A threonine in a loop of the target, a bacterial MarR family transcriptional regulator, is the landmark of this site: it offers hydrogen bonds from both side chain and backbone, beside a helical surface rich in alanine. The binder is an 88-residue minibinder. All structures here are computed, and every gain, loss or tie is likewise an estimate and not a measurement.

Target sequence: MSEKKTTVSPLEEHLGLWMRRVSNHVSQRFADGLAAREIAVAEWVLLRELFNAAAEPSALAERIGMTRGAITKIVDKLVAKGFAQRVSREDDRRFQRVELTAAGKKIVPILAEIADANDAACFAGLHKSERTQLIALLKKLADTMELRYIPTE

Starting binder sequence: SIEERIEIVEEIITALEMMQVELNEAVARIARRLRREAGGENRERVEEIIAKLHIIKNAINFVLQEEIPELRRMLAELERIRREEEEQ

Modelled complex:
């Protein structure tokens, strides 16, 4: 017979607590860094997806895991900021793809450096071997849970 | 109709996804403005306000991260029903 009464596990024993605390801090710090350039995290995700090739909104939606409507609204924001543009055929305006402007292509490497610096700073307390192991464990969980969407927050 | 139901669920998911995007952007923008305008003695108070904003943001995002997948399951079921009706 156990010497302890039935108890509720301490919250600190749950990996979910620790993962949420770390994730919230990393994303908050990153969003703050992007705000200096007036770029939202969701906009950065689209900019990164478009850096190597233009894409149709439906393809972006599928890869990112958002509705086409939401992608369209985020693209509208990037177009208004001068970082993206729509290219369509004159004979079929329903066929459109999104591509970066020259300004968009220039800003992506700058934002990528912010992302790299944020990651390095947030995880500086881990040795290289610990970082490699943590990434491997998180990938294993993501595969098991069938997680496929890119975080936009 | 089944098409109308599908469109409604898609609109709801879009609205919730954009709520997450706009909330995250607004919190970051407000936090940056508050820090830029803070004086030396106001710094600690400003950081407390910003921390509360992030707590609220994280709570809303947590709820939406639970609810959006359920709506996507509903959408998938409606699309299945539509395909079955089209086959008859």

The binder's first helix meets that threonine, Thr67, through Ile13, Thr14 and Glu17, then runs past the target's Ala70, Ala40 and Ala35. Its second helix reaches the target's Gln28, Glu153 and Gly65. Each mutant is built on the baseline, the best design up to that point, and compared with it.

## Mutant 1: positions 17, 22 and 35

With aspartate in place of Glu17, leucine in place of Glu22 and lysine in place of Arg35, the binder scores far below the baseline. No reliable binding arrangement emerges, so only the old contacts can guide us. Glu17 hydrogen bonds to the side chain and backbone of the target's Thr67, and the shorter aspartate may not reach. Glu22 grazes the target's Lys77 and Arg35 forms a salt bridge with its Asp32, so any of the three mutations could contribute.

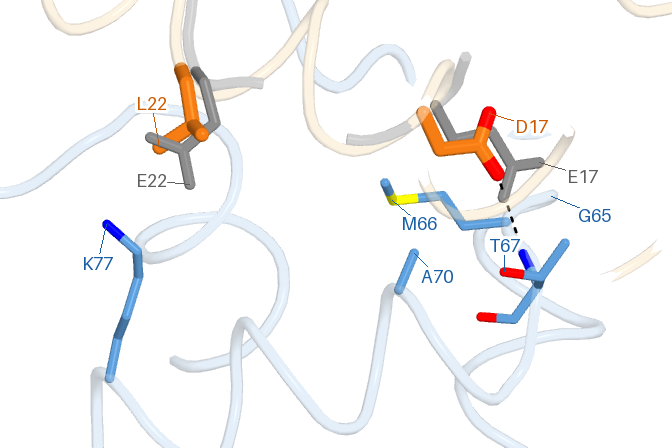
Aspartate in place of Glu17 and leucine in place of Glu22 near the target's Thr67 and Lys77, with old side chains gray, new ones orange and target residues blue. These views use one predicted model apiece and draw its polar contacts as dashes; the text follows the consensus of the predictions, so the two can differ.

## Mutant 2: position 62

Isoleucine in place of Phe62 leaves the prediction about level. The phenylalanine, on the second helix, only brushes the target's Arg20, and isoleucine makes no lasting contact. The ring seems to contribute little, and the baseline keeps Phe62.

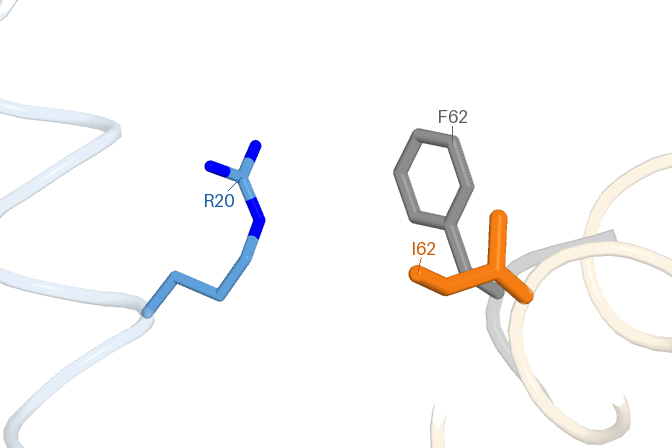
Isoleucine in place of Phe62, shown with the target's Arg20.

## Mutant 3: positions 17, 22 and 28

This mutant has aspartate in place of Glu17, leucine in place of Glu22 and aspartate in place of Ala28, and is a far poorer predicted binder. Its placement is uncertain. The binder's Ala28 rests against the target's Ala31, where a carboxylate would find no partner and would sit near the target's Asp32. The other two mutations also occur in mutant 1, which casts suspicion on that pair without separating them.

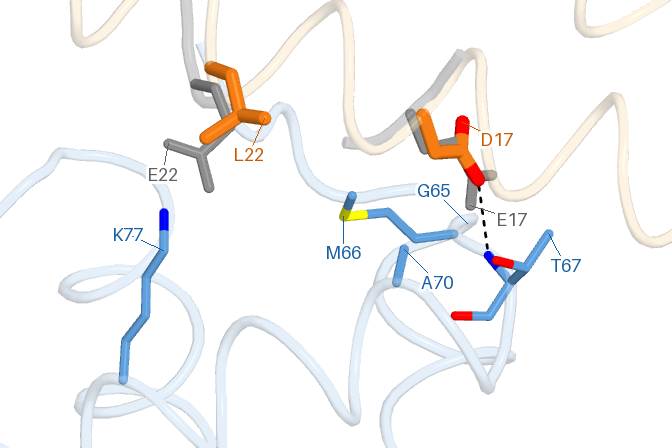
Aspartate in place of Glu17 and leucine in place of Glu22, with the target's Gly65, Met66, Thr67, Ala70 and Lys77.

## Mutant 4: positions 20, 22 and 25

Leucine in place of Gln20, leucine in place of Glu22 and arginine in place of Glu25 together come out far behind in the prediction. The complex is too uncertain to read new contacts from. Leucine cannot keep the hydrogen bond from Gln20 to the target's Glu153, and arginine puts a positive charge where Glu25 pairs with the target's Lys77. Leucine at 22 is common to all three large drops so far, though never tested alone.

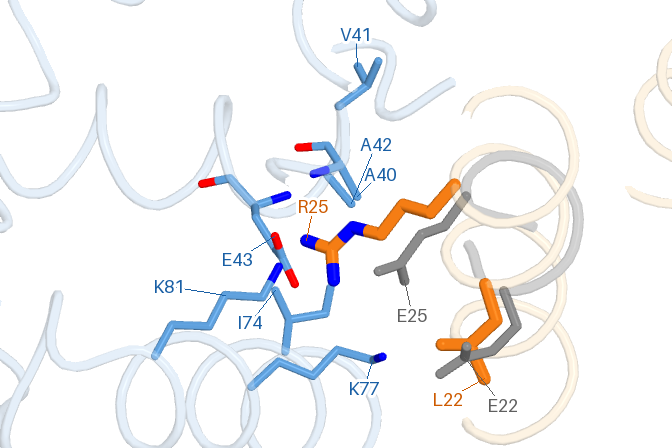
Arginine in place of Glu25 and leucine in place of Glu22, laid onto the earlier design's pose near the target's Ala40, Glu43 and Lys77.

## Mutant 5: positions 13, 18 and 35

The binder scores below the baseline with valine in place of Ile13, leucine in place of Met18 and phenylalanine in place of Arg35. It finds no dependable position on the target. In the baseline, Ile13 leans on the target's Thr67, and Met18 lies across its Ala70, Lys73 and Ile74. The replacements stay hydrophobic but may fit less well, while phenylalanine cannot form the salt bridge to the target's Asp32.

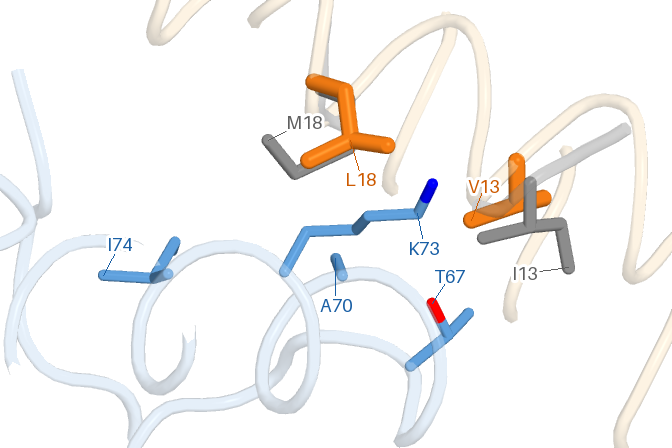
Leucine in place of Met18 and valine in place of Ile13, with the target's Thr67, Ala70, Lys73 and Ile74.

## Mutant 6: positions 17 and 65

Phenylalanine in place of Glu17 and leucine in place of Gln65 make a poorer predicted binder. The model cannot place it with confidence. Both mutations remove hydrogen-bonding groups: Glu17 bonds to the target's Thr67, and the binder's Gln65 to the target's Glu153. Covering those polar partners with hydrocarbon is a plausible cost.

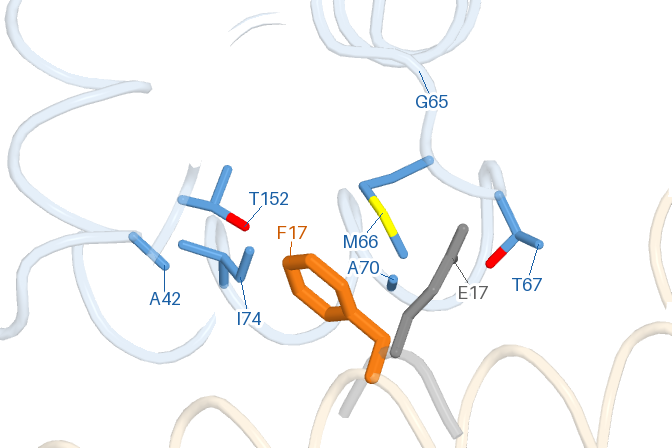
Phenylalanine in place of Glu17, with target residues including Gly65, Met66, Thr67 and Ala70.

## Mutant 7: positions 18, 32 and 65

Carrying tryptophan in place of Met18, methionine in place of Arg32 and tyrosine in place of Gln65, this mutant comes out behind in the prediction. Its docking is unresolved. A rigid indole may not settle over the target's Ala70 and Ile74 as flexible methionine does, and tyrosine may misplace the hydrogen bond to the target's Glu153. The binder's Arg32 lies against the target's Ala35 and Ala36, a role methionine could conceivably fill.

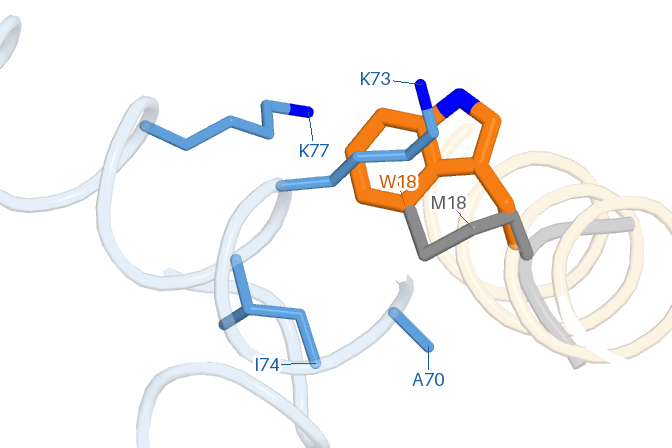
Tryptophan in place of Met18, with the target's Ala70, Lys73, Ile74 and Lys77.

## Mutant 8: positions 17 and 25

Glutamine in place of Glu17 and aspartate in place of Glu25 give a better predicted binder. Gln17 hydrogen bonds to the backbone of the target's Gly65 and Thr67 and stays against Met66. An amide matches glutamate's reach but can donate as well as accept, which suits an exposed loop backbone.

Asp25 still touches the target's Ala40, giving up the salt bridge to Lys77 but also the close approach to the like-charged Glu43. Elsewhere, the binder's His54 and Arg72 gain hydrogen bonds to the target's Gln28 and Tyr149, respectively. Either mutation could account for the gain, and both enter the baseline.

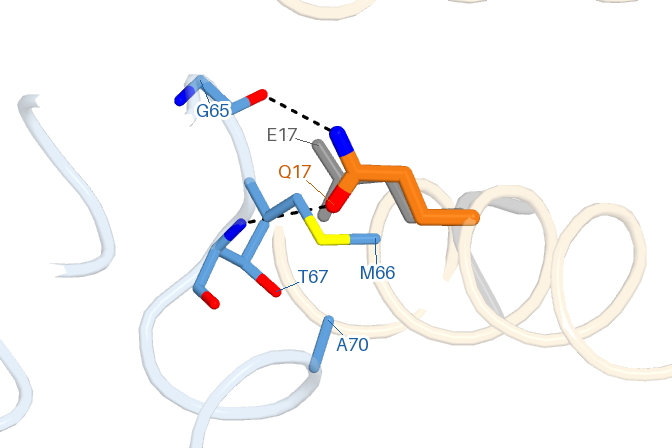
Glutamine in place of Glu17, with the target's Gly65, Met66, Thr67 and Ala70.

## Mutant 9: positions 18 and 28

With glycine in place of Met18 and methionine in place of Ala28, the design scores far below the new baseline. No trustworthy complex is predicted. Glycine removes the side chain covering the target's Ala70, Lys73 and Ile74, and tends to weaken a helix. Methionine adds bulk where alanine already meets the target's Ala31, so a gap, crowding or both may be responsible.

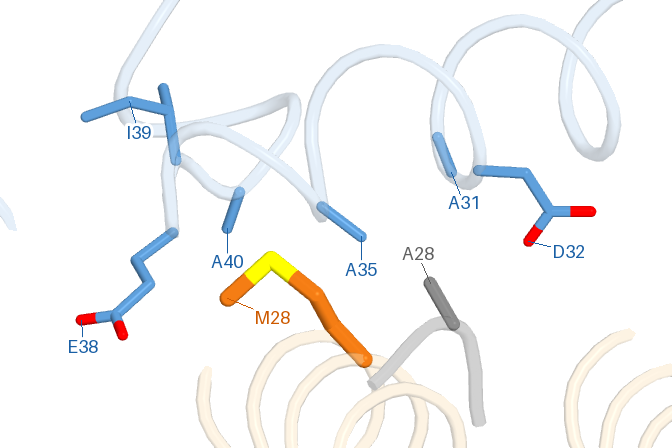
Methionine in place of Ala28, with target residues including Ala31, Asp32 and Ala35.

## Mutant 10: positions 22, 25 and 57

A mutant with aspartate in place of Glu22, histidine in place of Asp25 and alanine in place of Lys57 comes out ahead in the prediction. In the baseline, Glu22 now forms a salt bridge with the target's Lys77, and Asp22 preserves it. His25 extends the contact at the target's Ala40 to Glu38 and Ile39, and a largely neutral ring may suit this acidic loop better than a carboxylate.

Ala57 loses only a glancing contact with the target's Gln28, which gains a hydrogen bond from the binder's Asn58. The histidine is an appealing explanation, but its effect is not isolated. All three mutations are carried forward.

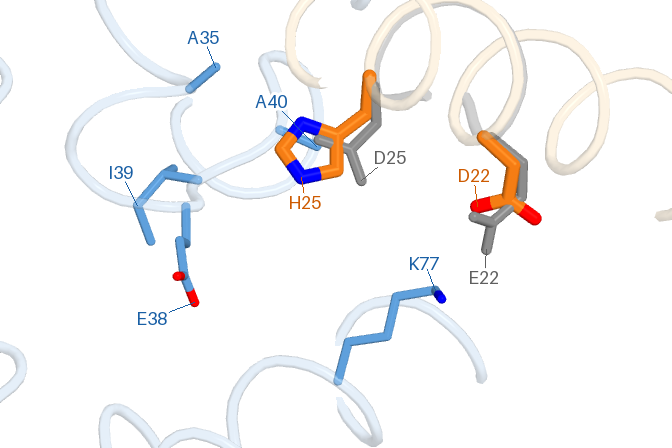
Histidine in place of Asp25 and aspartate in place of Glu22, with the target's Glu38, Ile39, Ala40 and Lys77.

## Mutant 11: position 29

Leucine in place of Arg29 scores above the baseline. The arginine hardly reaches the target's Ala35, whereas leucine sits against both Ala35 and Glu38. A compact hydrophobic group probably covers the alanine and the glutamate's carbon stem better than a long, mobile charged one. This single mutation owns the gain and joins the baseline.

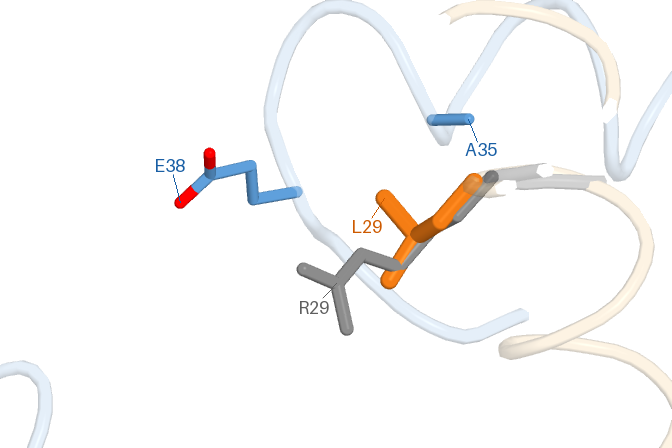
Leucine in place of Arg29, with the target's Ala35 and Glu38.

## Mutant 12: position 66

The prediction is essentially unchanged by glutamine in place of Glu66. Neither side chain keeps contact with the target, so removing this charge from the second helix has little to act on. The baseline retains Glu66.

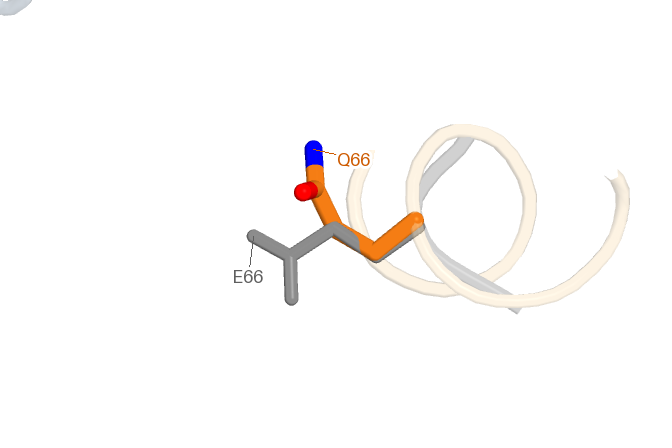
Glutamine in place of Glu66, with no target residue close enough to draw.

## Mutant 13: position 72

Serine in place of Arg72 scores on a par with the baseline. Arginine lies against the target's Gly65 and hydrogen bonds to its backbone, and serine loses both interactions. The contacts do not explain the tie, though an exposed hydrogen bond may offer little advantage over water. Arg72 stays.

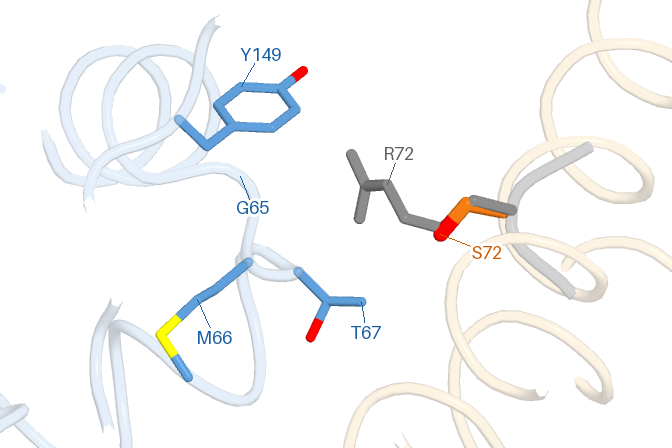
Serine in place of Arg72, with the target's Gly65, Met66, Thr67 and Tyr149.

## Mutant 14: positions 11, 19 and 41

Aspartate in place of Glu11, alanine in place of Met19 and glycine in place of Glu41 yield about as good a predicted binder as the baseline. None of these binder positions has a persistent target contact before or after, which probably explains the tolerance. The mutations are not kept.

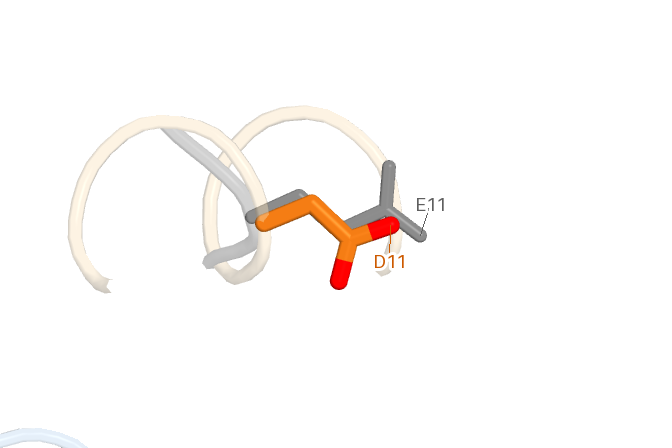
Aspartate in place of Glu11, with no target residue within drawing range.

## Mutant 15: positions 20 and 21

With lysine in place of Gln20 and isoleucine in place of Val21, the mutant comes out far behind in the prediction. Yet its contacts look richer. Gln20 by now only skims the target's Glu153, while Lys20 forms a salt bridge with it. Ile21 adds the target's Met66 and Ile74 to valine's contact with Ala42, and the binder's Arg72 settles against the target's Tyr149. Crowding by isoleucine is possible, but the contacts alone do not account for the drop.

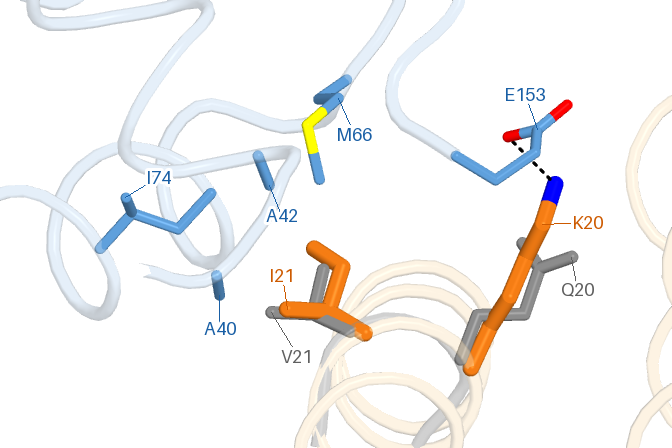
Isoleucine in place of Val21 and lysine in place of Gln20, with the target's Ala42, Met66, Ile74 and Glu153.

## Mutant 16: positions 20 and 48

Lysine in place of Gln20, this time with arginine in place of Glu48, scores below the baseline. Lys20 again pairs with the target's Glu153, and position 48 makes no sustained contact in either form. Suspicion therefore falls on the lysine, perhaps because pairing with a mobile terminal residue brings little reward, although the charge reversal could matter too. The larger drop in mutant 15 suggests an extra cost from Ile21.

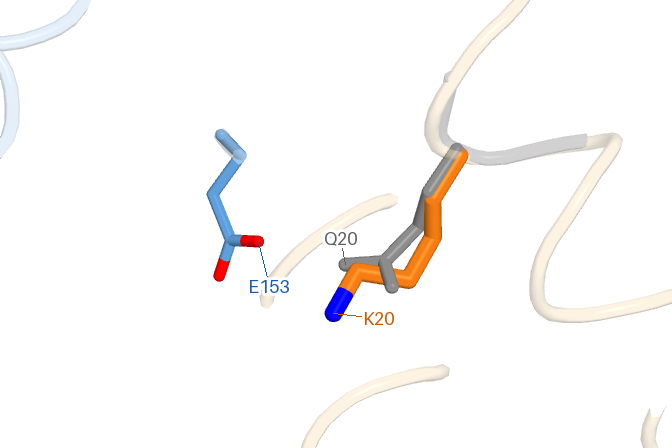
Lysine in place of Gln20, with the target's Glu153.

## Mutant 17: position 32

Leucine in place of Arg32 makes no appreciable difference to the prediction. Both side chains lie against the target's Ala35 and Ala36, which suggests that arginine serves here through its carbon chain and not its charge. The baseline keeps Arg32.

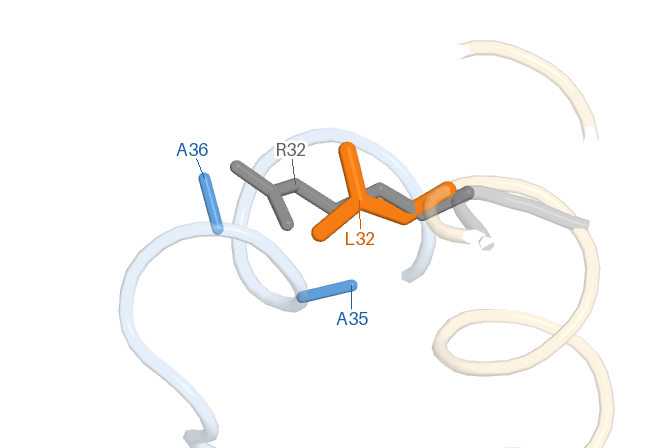
Leucine in place of Arg32, with the target's Ala35 and Ala36.

## The resulting design

The best design overall is mutant 11, a far better predicted binder than the start, with a confidently modelled interface. It has glutamine in place of Glu17, aspartate in place of Glu22, histidine in place of Glu25, leucine in place of Arg29 and alanine in place of Lys57.

Final binder sequence: SIEERIEIVEEIITALQMMQVDLNHAVALIARRLRREAGGENRERVEEIIAKLHIIANAINFVLQEEIPELRRMLAELERIRREEEEQ

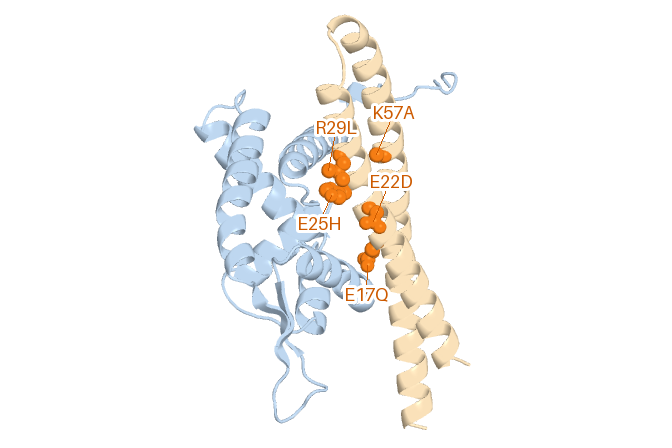
The whole final complex, with the target pale blue, the binder pale orange and side chains that differ from the start as orange spheres.

## What the target wants

The predictions favor an interface carried mainly by the first helix. At the target's Gly65 to Thr67 loop, they favor a long hydrogen-bonding side chain at binder position 17, preferably glutamine, supported by Ile13 and Thr14. Next come methionine at 18 over the target's Ala70 and Ile74, valine at 21 against its Ala42, and an acid at 22 for its Lys77.

Further along, the favored residues are histidine at 25 on the target's Glu38 to Ala40 loop, a small alanine at 28, and leucine at 29 against the target's Ala35, the only gain traced to a single mutation. Position 32 accepts arginine or leucine, and Arg35 supplies a salt bridge to the target's Asp32. On the second helix, His54 and Gln65 hydrogen bond to the target's Gln28 and Glu153, while Phe62 and Arg72 appear replaceable.

The predictions discourage aspartate or phenylalanine at 17, replacing Met18, lysine at 20, isoleucine at 21, leucine at 22, and bulk or charge at 28. These cautions all come from combined mutations, so each is tentative. An added salt bridge or extra packing does not by itself promise stronger predicted binding to this target.